# A nanobody against a helical face of a plasmid stabilization protein

An arginine stands on a helical face of a plasmid stabilization protein from an unclassified Asticcacaulis, with a methionine and an isoleucine nearby. That face is the site for the 119-residue nanobody we follow here. Everything said about structure and binding comes from a predictive model, with no bench experiment behind it.

The target, possibly one domain of the full protein: MRVSLSAQAETSLEQIGDYIAQDSPRQAMIFIRKLRKAALALGNHPKAYPLIPRYEKYGHRRKPYGSYVIIYTVDGDHVVIDAILHSAQDYEILLFPNA

The starting nanobody: EVQLVESGGGVVQPGGSLRLSCAASGSTFSVYITAWYRQAPGKQRELVALIIGKRPIYSADSVKGRFTISRVNAKDTVYLQMNSLRPEDTALYYCYMDILSGGTEDDYWGQGTLVTVSS

This is the structural model for those sequences.
């Protein structure tokens, strides 16, 4: 199944890379490469991770990855990576501000 | 198959400028991480500048303020603008790309372009 990153997800990866690169640009490259690969691999098993509890009707799923979480949806014949967030963030407010 | 081709190297006097370019050739692919590295004689290869996505996120302290990495979105070409060149910038400069093609993600390196800064 085809996987694409939203503009928000691309911005998230850039910001995470920028944060890590303040300490180690080499580790930023390694981590971002692995994180992006993990997100793209969702096309192999798109429904393997659960819908966000109490917001199931919106169709967002979450995959943990270290201190981060990959938020994605399955849209017909492809996977959209909606956001990549730090696991300590309040996902409900960020994803569903008007719910 | 993807090939990286660097150009723009040469001999320049101290204080001069050069612009290196790196073009990725091939059919359908996407490039997410791009970088320039350099290796001076007798030294280890070092990271000079780095783009993740569309954002330049790192430049080595030794080149900060003098070198600028950039990428053209409509083309798979990465540039390194080098200003105020010094003799210690003399090195073989390599481009690096992390390229996704046909569902496979791999490291790609150019063969290098030589920059010589001498009076």
């Amino acid at each position: 199944m085809r996987v694409s990153l939203s503009a928000q997800a691309e911005t998230s990866l850039e910001q995470i890379g920028d944060y890590i690169a303040q300490d180690s640009p080499r580790q930023a490259m390694i981590f971002i490469r692995k994180l992006r690969k993990a997100a793209l691999a969702l096309g192999n098993h798109p429904k393997a991770y659960p819908l966000i509890p109490r917001y199931e009707k919106y169709g967002h799923r979450r995959k943990p990855y270290g201190s981060y979480v990959i938020i994605y949806t399955v849209d017909g014949d492809h996977v959209v990576i909606d956001a990549i967030l730090h696991s300590a963030q309040d996902y409900e407010i960020l994803l569903f501000p008007n719910a | 198959e993807v090939q990286l081709v660097e150009s723009g190297g040469g001999v320049v006097q101290p204080g001069g400028s050069l612009r290196l370019s790196c073009a990725a050739s091939g059919s359908t692919f996407s490039v997410y991480i791009t970088a320039w590295y350099r290796q001076a004689p007798g030294k280890q290869r070092e990271l000079v500048a780095l783009i993740i996505g569309k954002r330049p996120i790192y430049s080595a302290d030794s080149v900060k303020g003098r070198f600028t990495i950039s990428r053209v979105n409509a083309k798979d070409t990465v540039y390194l603008q080098m200003n105020s060149l010094r003799p210690e910038d003399t090195a073989l400069y390599y481009c690096y790309m992390d390229i996704l093609s046909g569902g496979t993600e791999d490291d790609y390196w150019g063969q290098g372009t030589l920059v010589t800064v001498s009076s």

Numbering runs sequentially along each chain rather than following an antibody scheme. The arginine is the target's R33, and at the start it forms salt bridges with the nanobody's D98 and D107, both in CDR3. CDR1 lies against the target's L13, I32, R33 and R36, while CDR2 reaches from E14 and D18 across to P25, M29 and I32.

Every swap is in the nanobody, and each mutant is built on and compared with the parent, meaning the best design so far.

## Around the target's R33 and P25

What does I33L do in CDR1? Predicted affinity stays about the same, so the parent is kept. The nanobody's isoleucine rests against the target's R33, whereas leucine leans on the target's M29, and the nanobody's D107 adds a close contact with R33. One hydrophobic contact seems to be traded for another of similar value.

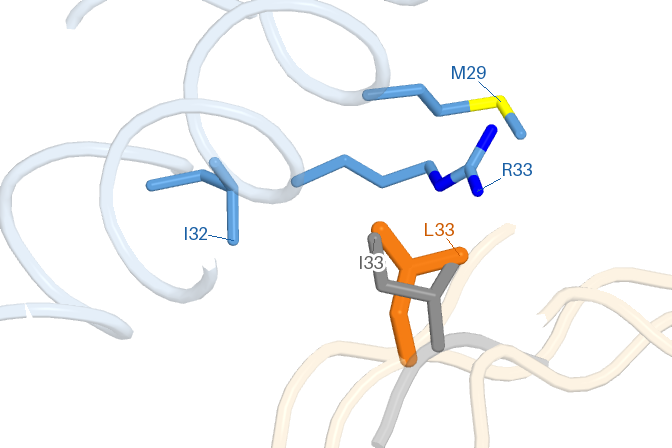
I33L beside the target's M29, I32 and R33, with the old side chain gray, the new one orange and target residues blue. Only one of the repeated predictions is pictured each time, with dashes for its possible hydrogen bonds; only those that persist from model to model count as bonds in the text.

How about Y58F+D107E, in CDR2 and CDR3? Predicted affinity is higher, and this mutant becomes the parent. Phenylalanine sits against the target's P25 just as tyrosine did, a natural pairing of an aromatic face with a proline ring. The longer E107 gives up the salt bridge to the target's R33 and only grazes it. These contacts do not explain the gain, and neither swap can be credited alone.

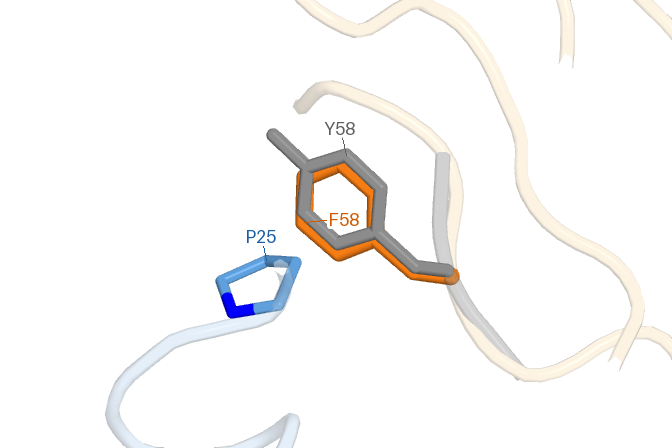
Y58F next to the target's P25.

Does D106Q in CDR3 make a difference? Predicted affinity is essentially unchanged, and the swap is not kept. Aspartate and glutamine both just brush the target's R33, so the charge here probably contributes little.

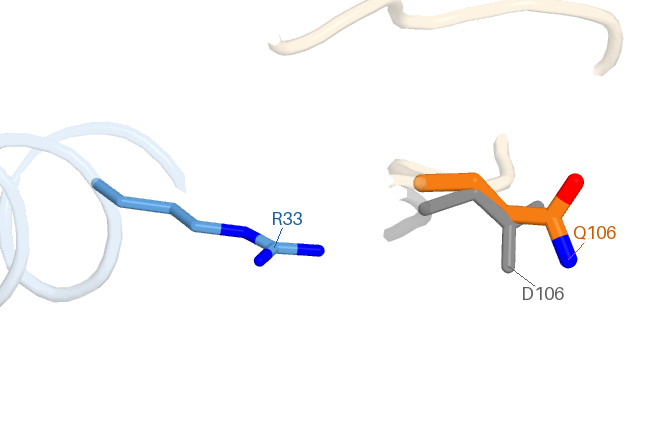
D106Q near the target's R33.

What happens with I52Y+E105Y, in CDR2 and CDR3? Predicted affinity is far lower, and the model cannot place the nanobody reliably. In the parent, I52 nestles against the target's I32, while E105 lies along the target's R33, forming a salt bridge and a hydrogen bond from its own backbone. A bulky ring could crowd the first spot or disrupt the polar pairing at the second, but the effects cannot be separated.

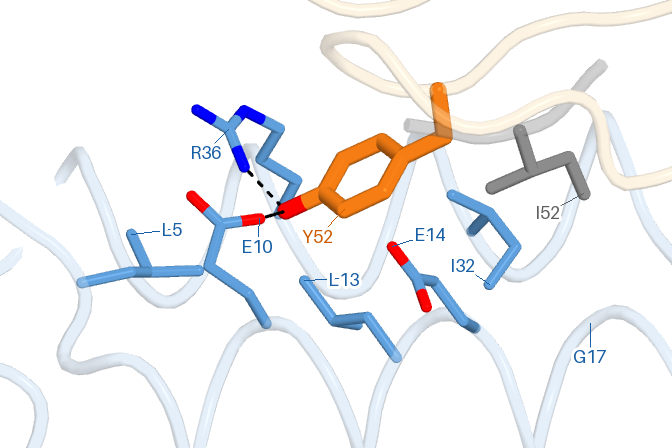
I52Y among the target's L13, E14, G17 and I32.

And E105Q+D106Q, side by side in CDR3? The pair has higher predicted affinity and becomes the new parent. Q105 loses the salt bridge but keeps its packing and backbone hydrogen bond with the target's R33, and its side chain now hydrogen-bonds to that arginine's backbone. Q106 remains peripheral, and the nanobody's R55 settles against the target's D18.

Since D106Q alone changed little, E105Q is the likelier source of the gain. An amide can donate a hydrogen bond to a backbone carbonyl, which a charged carboxylate cannot.

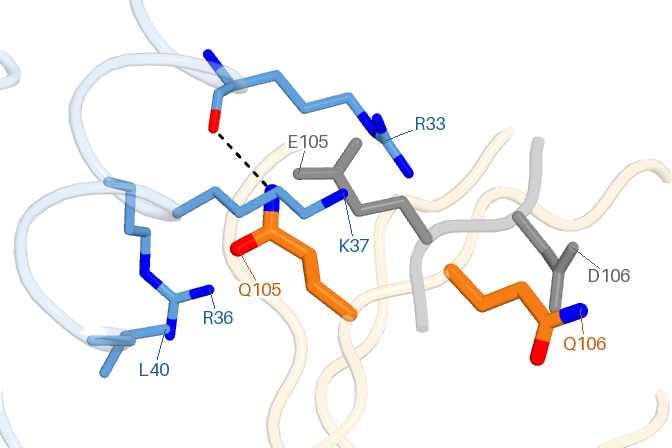
E105Q and D106Q with the target's R33, R36, K37 and L40.

## CDR2 and the proline patch

What comes of F58R+D98A, in CDR2 and CDR3? Predicted affinity is much lower, with no trustworthy binding pose. The parent's F58 covers the target's P25, and its D98 both touches and forms a salt bridge with the target's R33. Arginine brings charge to a nonpolar patch, and alanine cannot make the salt bridge, so either swap could be responsible.

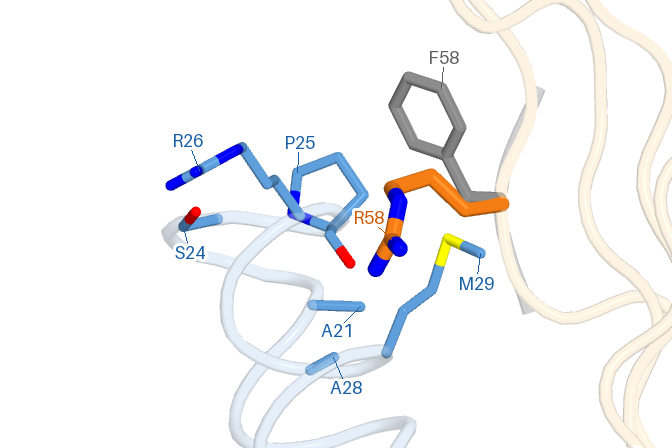
F58R, laid onto the parent's pose, near the target's A21, P25, A28 and M29.

How does P56R in CDR2 fare? Predicted affinity ends up far lower, and the model finds no convincing arrangement for the complex. The nanobody's P56 has no consistent contact with the target, so lost contacts do not explain this. Proline restricts the backbone, and it may hold the loop in the shape that presents its neighbours R55 and I57.

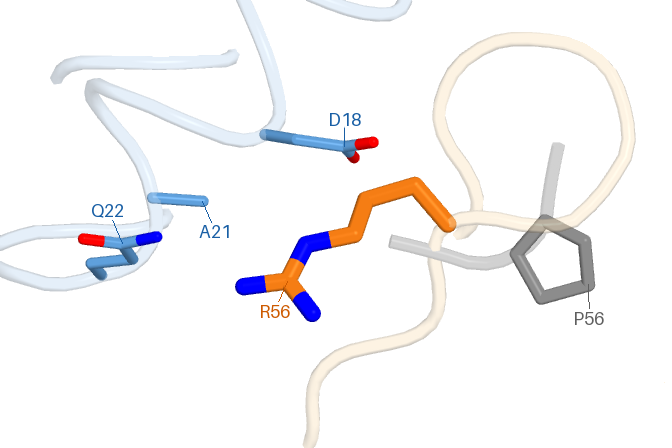
P56R near the target's D18, A21 and Q22.

What about F58L on its own? It too has much lower predicted affinity. Leucine still meets the target's P25 and reaches A21 as well, but over in CDR3 the backbone hydrogen bond from Q105 to the target's R33 disappears. Tyrosine and phenylalanine both serve at position 58, which suggests that a flat ring seats the nanobody in a way a branched chain does not.

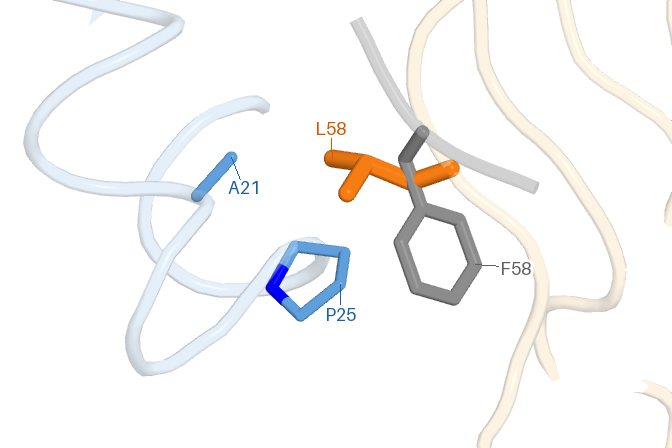
F58L against the target's A21 and P25.

## CDR1 and the flanks of the site

What does S30D bring to CDR1? Predicted affinity hardly moves, and the parent stands. Serine only skims the target's R36, while aspartate forms a salt bridge with it. A charge pair at the edge of an interface may gain no more than it costs to pull both partners away from water.

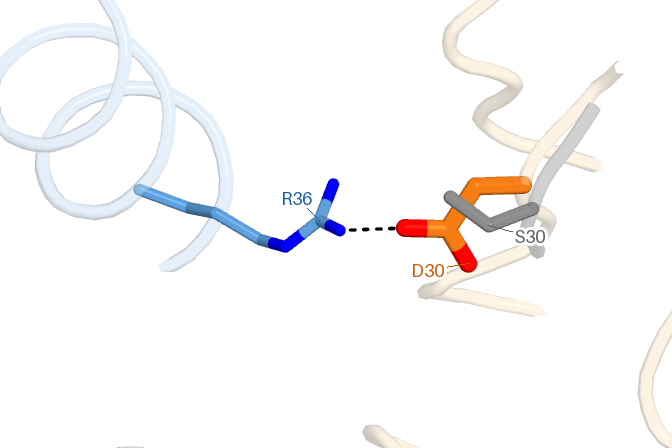
S30D beside the target's R36.

How do CDR1 and CDR2 respond to I33F+R55Y? Predicted affinity is far lower, and the pose becomes uncertain. The parent's I33 touches the target's R33, and its R55 lies across the target's E14 and D18, with a salt bridge to D18. Phenylalanine may be too large where leucine fits, and tyrosine has no positive charge for the acidic patch. Either could account for the loss.

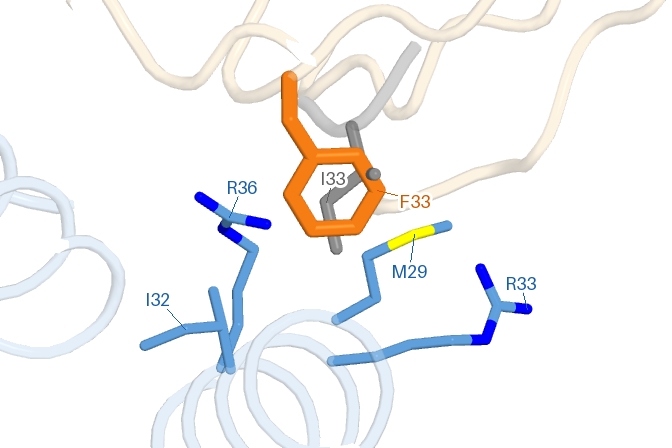
I33F among the target's M29, I32, R33 and R36.

What is the effect of G53E+I57L, both in CDR2? The result is much lower predicted affinity, without a dependable model of the complex. In the parent, G53 is in slight contact with the target's E14, and I57 rests on the target's D18. Glutamate would put a negative charge near E14 and restrict a flexible backbone position, while leucine branches differently from isoleucine. The first seems the more disruptive change, though neither is tested alone.

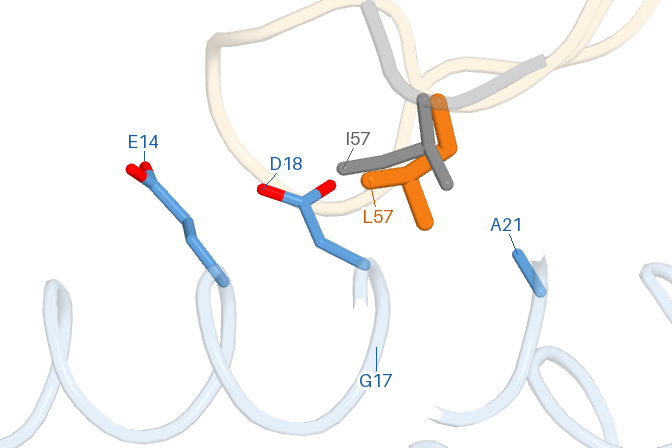
I57L by the target's E14, G17, D18 and A21.

## CDR3 along the target's R33

What does E107Y do in CDR3? Predicted affinity is lower, so the swap is dropped. In the current parent E107 lies against the target's R33, but tyrosine makes no lasting contact with the target. The nanobody's Y96 picks up a hydrogen bond to R33, while Q105 loses its backbone bond to it. The rearrangement appears to cost more than it returns.

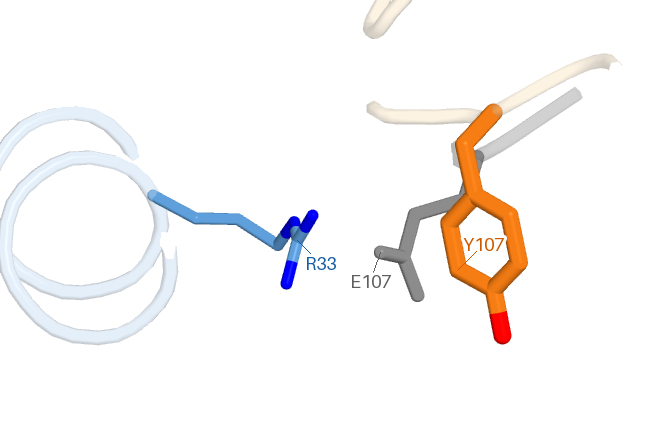
E107Y near the target's R33.

And Y96S+E107R, in the same loop? Here predicted affinity is far lower. Tyrosine 96 lies against the target's M29, a contact the small serine does not maintain, and R107 brings a positive charge close to the target's R33. The Q105 backbone bond is lost again. The nanobody's I52 and I57 gain contacts with the target's E14 and G17 respectively, but these apparently cannot offset the lost packing and likely repulsion.

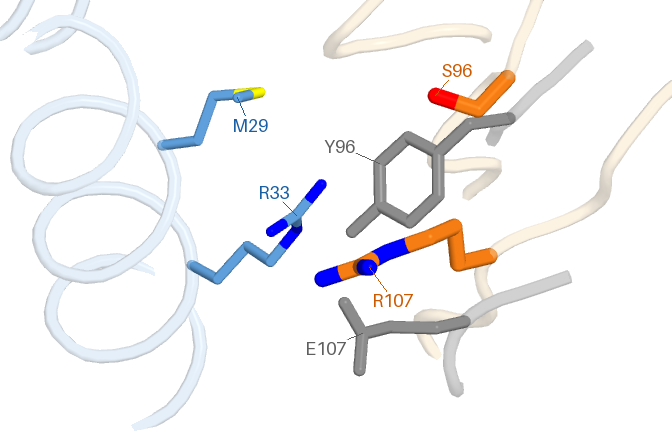
E107R and Y96S with the target's M29 and R33.

## The hydrophobic patch and the charge pairs

What changes with Y32F in CDR1? Predicted affinity is higher, making this mutant the parent. Tyrosine sits among the target's L13, I32 and R36, and phenylalanine keeps those contacts while also reaching the target's E10. The only chemical difference is a hydroxyl, so the plain ring presumably settles better among these hydrophobic side chains and the nonpolar stem of R36.

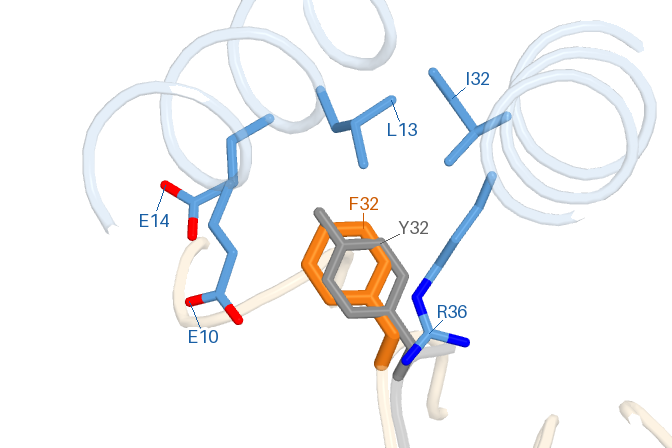
Y32F among the target's E10, L13, I32 and R36.

Where does R55D+E107D, in CDR2 and CDR3, lead? To much lower predicted affinity. The nanobody's R55 lies on the target's E14 and D18 and pairs with the latter, whereas D55 holds no steady contact there. D107 stays against the target's R33 and regains its original salt bridge, and Y96 hydrogen-bonds to R33, but Q105 loses its backbone bond. Facing an acidic patch with another acid is the likely problem, although E107D may share the cost.

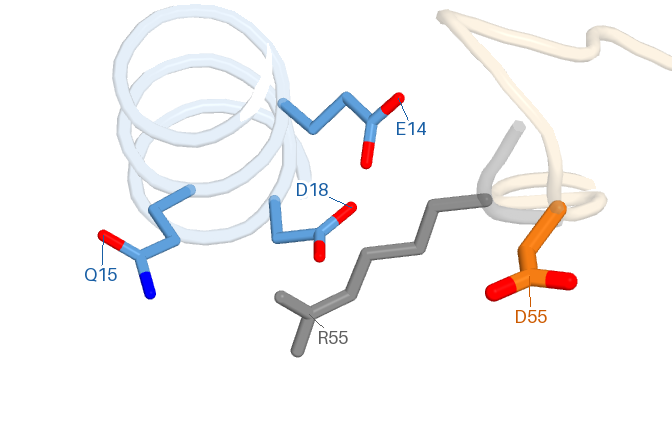
R55D near the target's E14, Q15 and D18.

What about D98Q in CDR3? Predicted affinity is far lower, and the model no longer settles on a pose. The parent's D98 is in close contact with the target's R33 and forms a salt bridge to it, which the longer, neutral glutamine cannot do. Together with the mutant containing D98A, this suggests that the short acid anchors the loop, unlike positions 105 and 106, where glutamine is accepted.

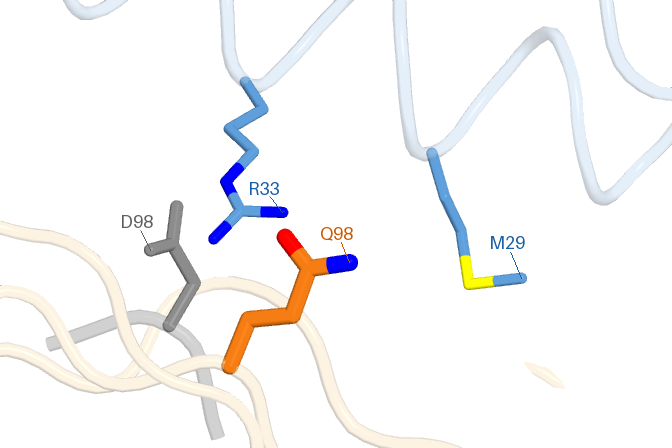
D98Q beside the target's M29 and R33.

## What this target wants

The best design carries Y32F+Y58F+E105Q+D106Q+D107E. Its predicted affinity is far higher than the starting nanobody's, though the modelled interface is only moderately confident.

Its sequence: EVQLVESGGGVVQPGGSLRLSCAASGSTFSVFITAWYRQAPGKQRELVALIIGKRPIFSADSVKGRFTISRVNAKDTVYLQMNSLRPEDTALYYCYMDILSGGTQQEYWGQGTLVTVSS

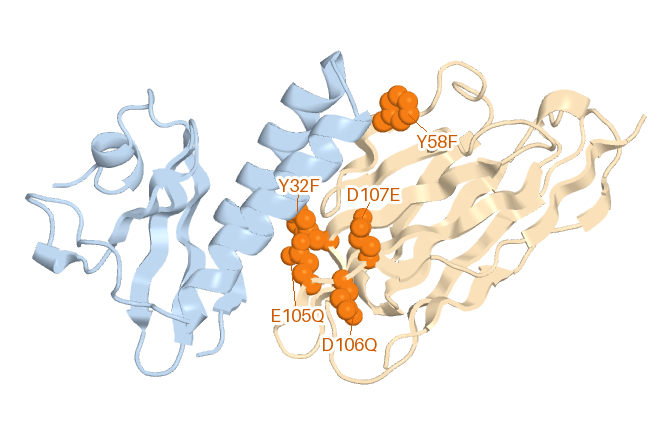
The final complex, with the target pale blue, the nanobody pale orange and side chains that differ from the start as orange spheres.

The predictions favor a close polar fit around the target's R33: aspartate at nanobody position 98, glutamine at 105, and glutamate rather than tyrosine at 107. The backbone hydrogen bond from Q105 is worth watching, since it vanishes in several mutants with lower predicted affinity. More salt bridges are not automatically better, as S30D shows.

For the nonpolar surfaces, they favor phenylalanine at 32 against the target's L13 and I32, an aromatic ring at 58 over P25, and isoleucine or leucine at 33. Proline is preferred to arginine at 56, perhaps for loop shape. Keeping the nanobody's R55 opposite the target's E14 and D18, Y96 on M29, and I52, G53 and I57 in CDR2 also looks prudent, though that evidence comes only from paired swaps.

The changes to avoid, by these predictions, are neutralizing D98, replacing the ring at 58 and, less certainly, putting like charges opposite the target's R33 or D18 or bulky rings in place of the nanobody's I33 and I52.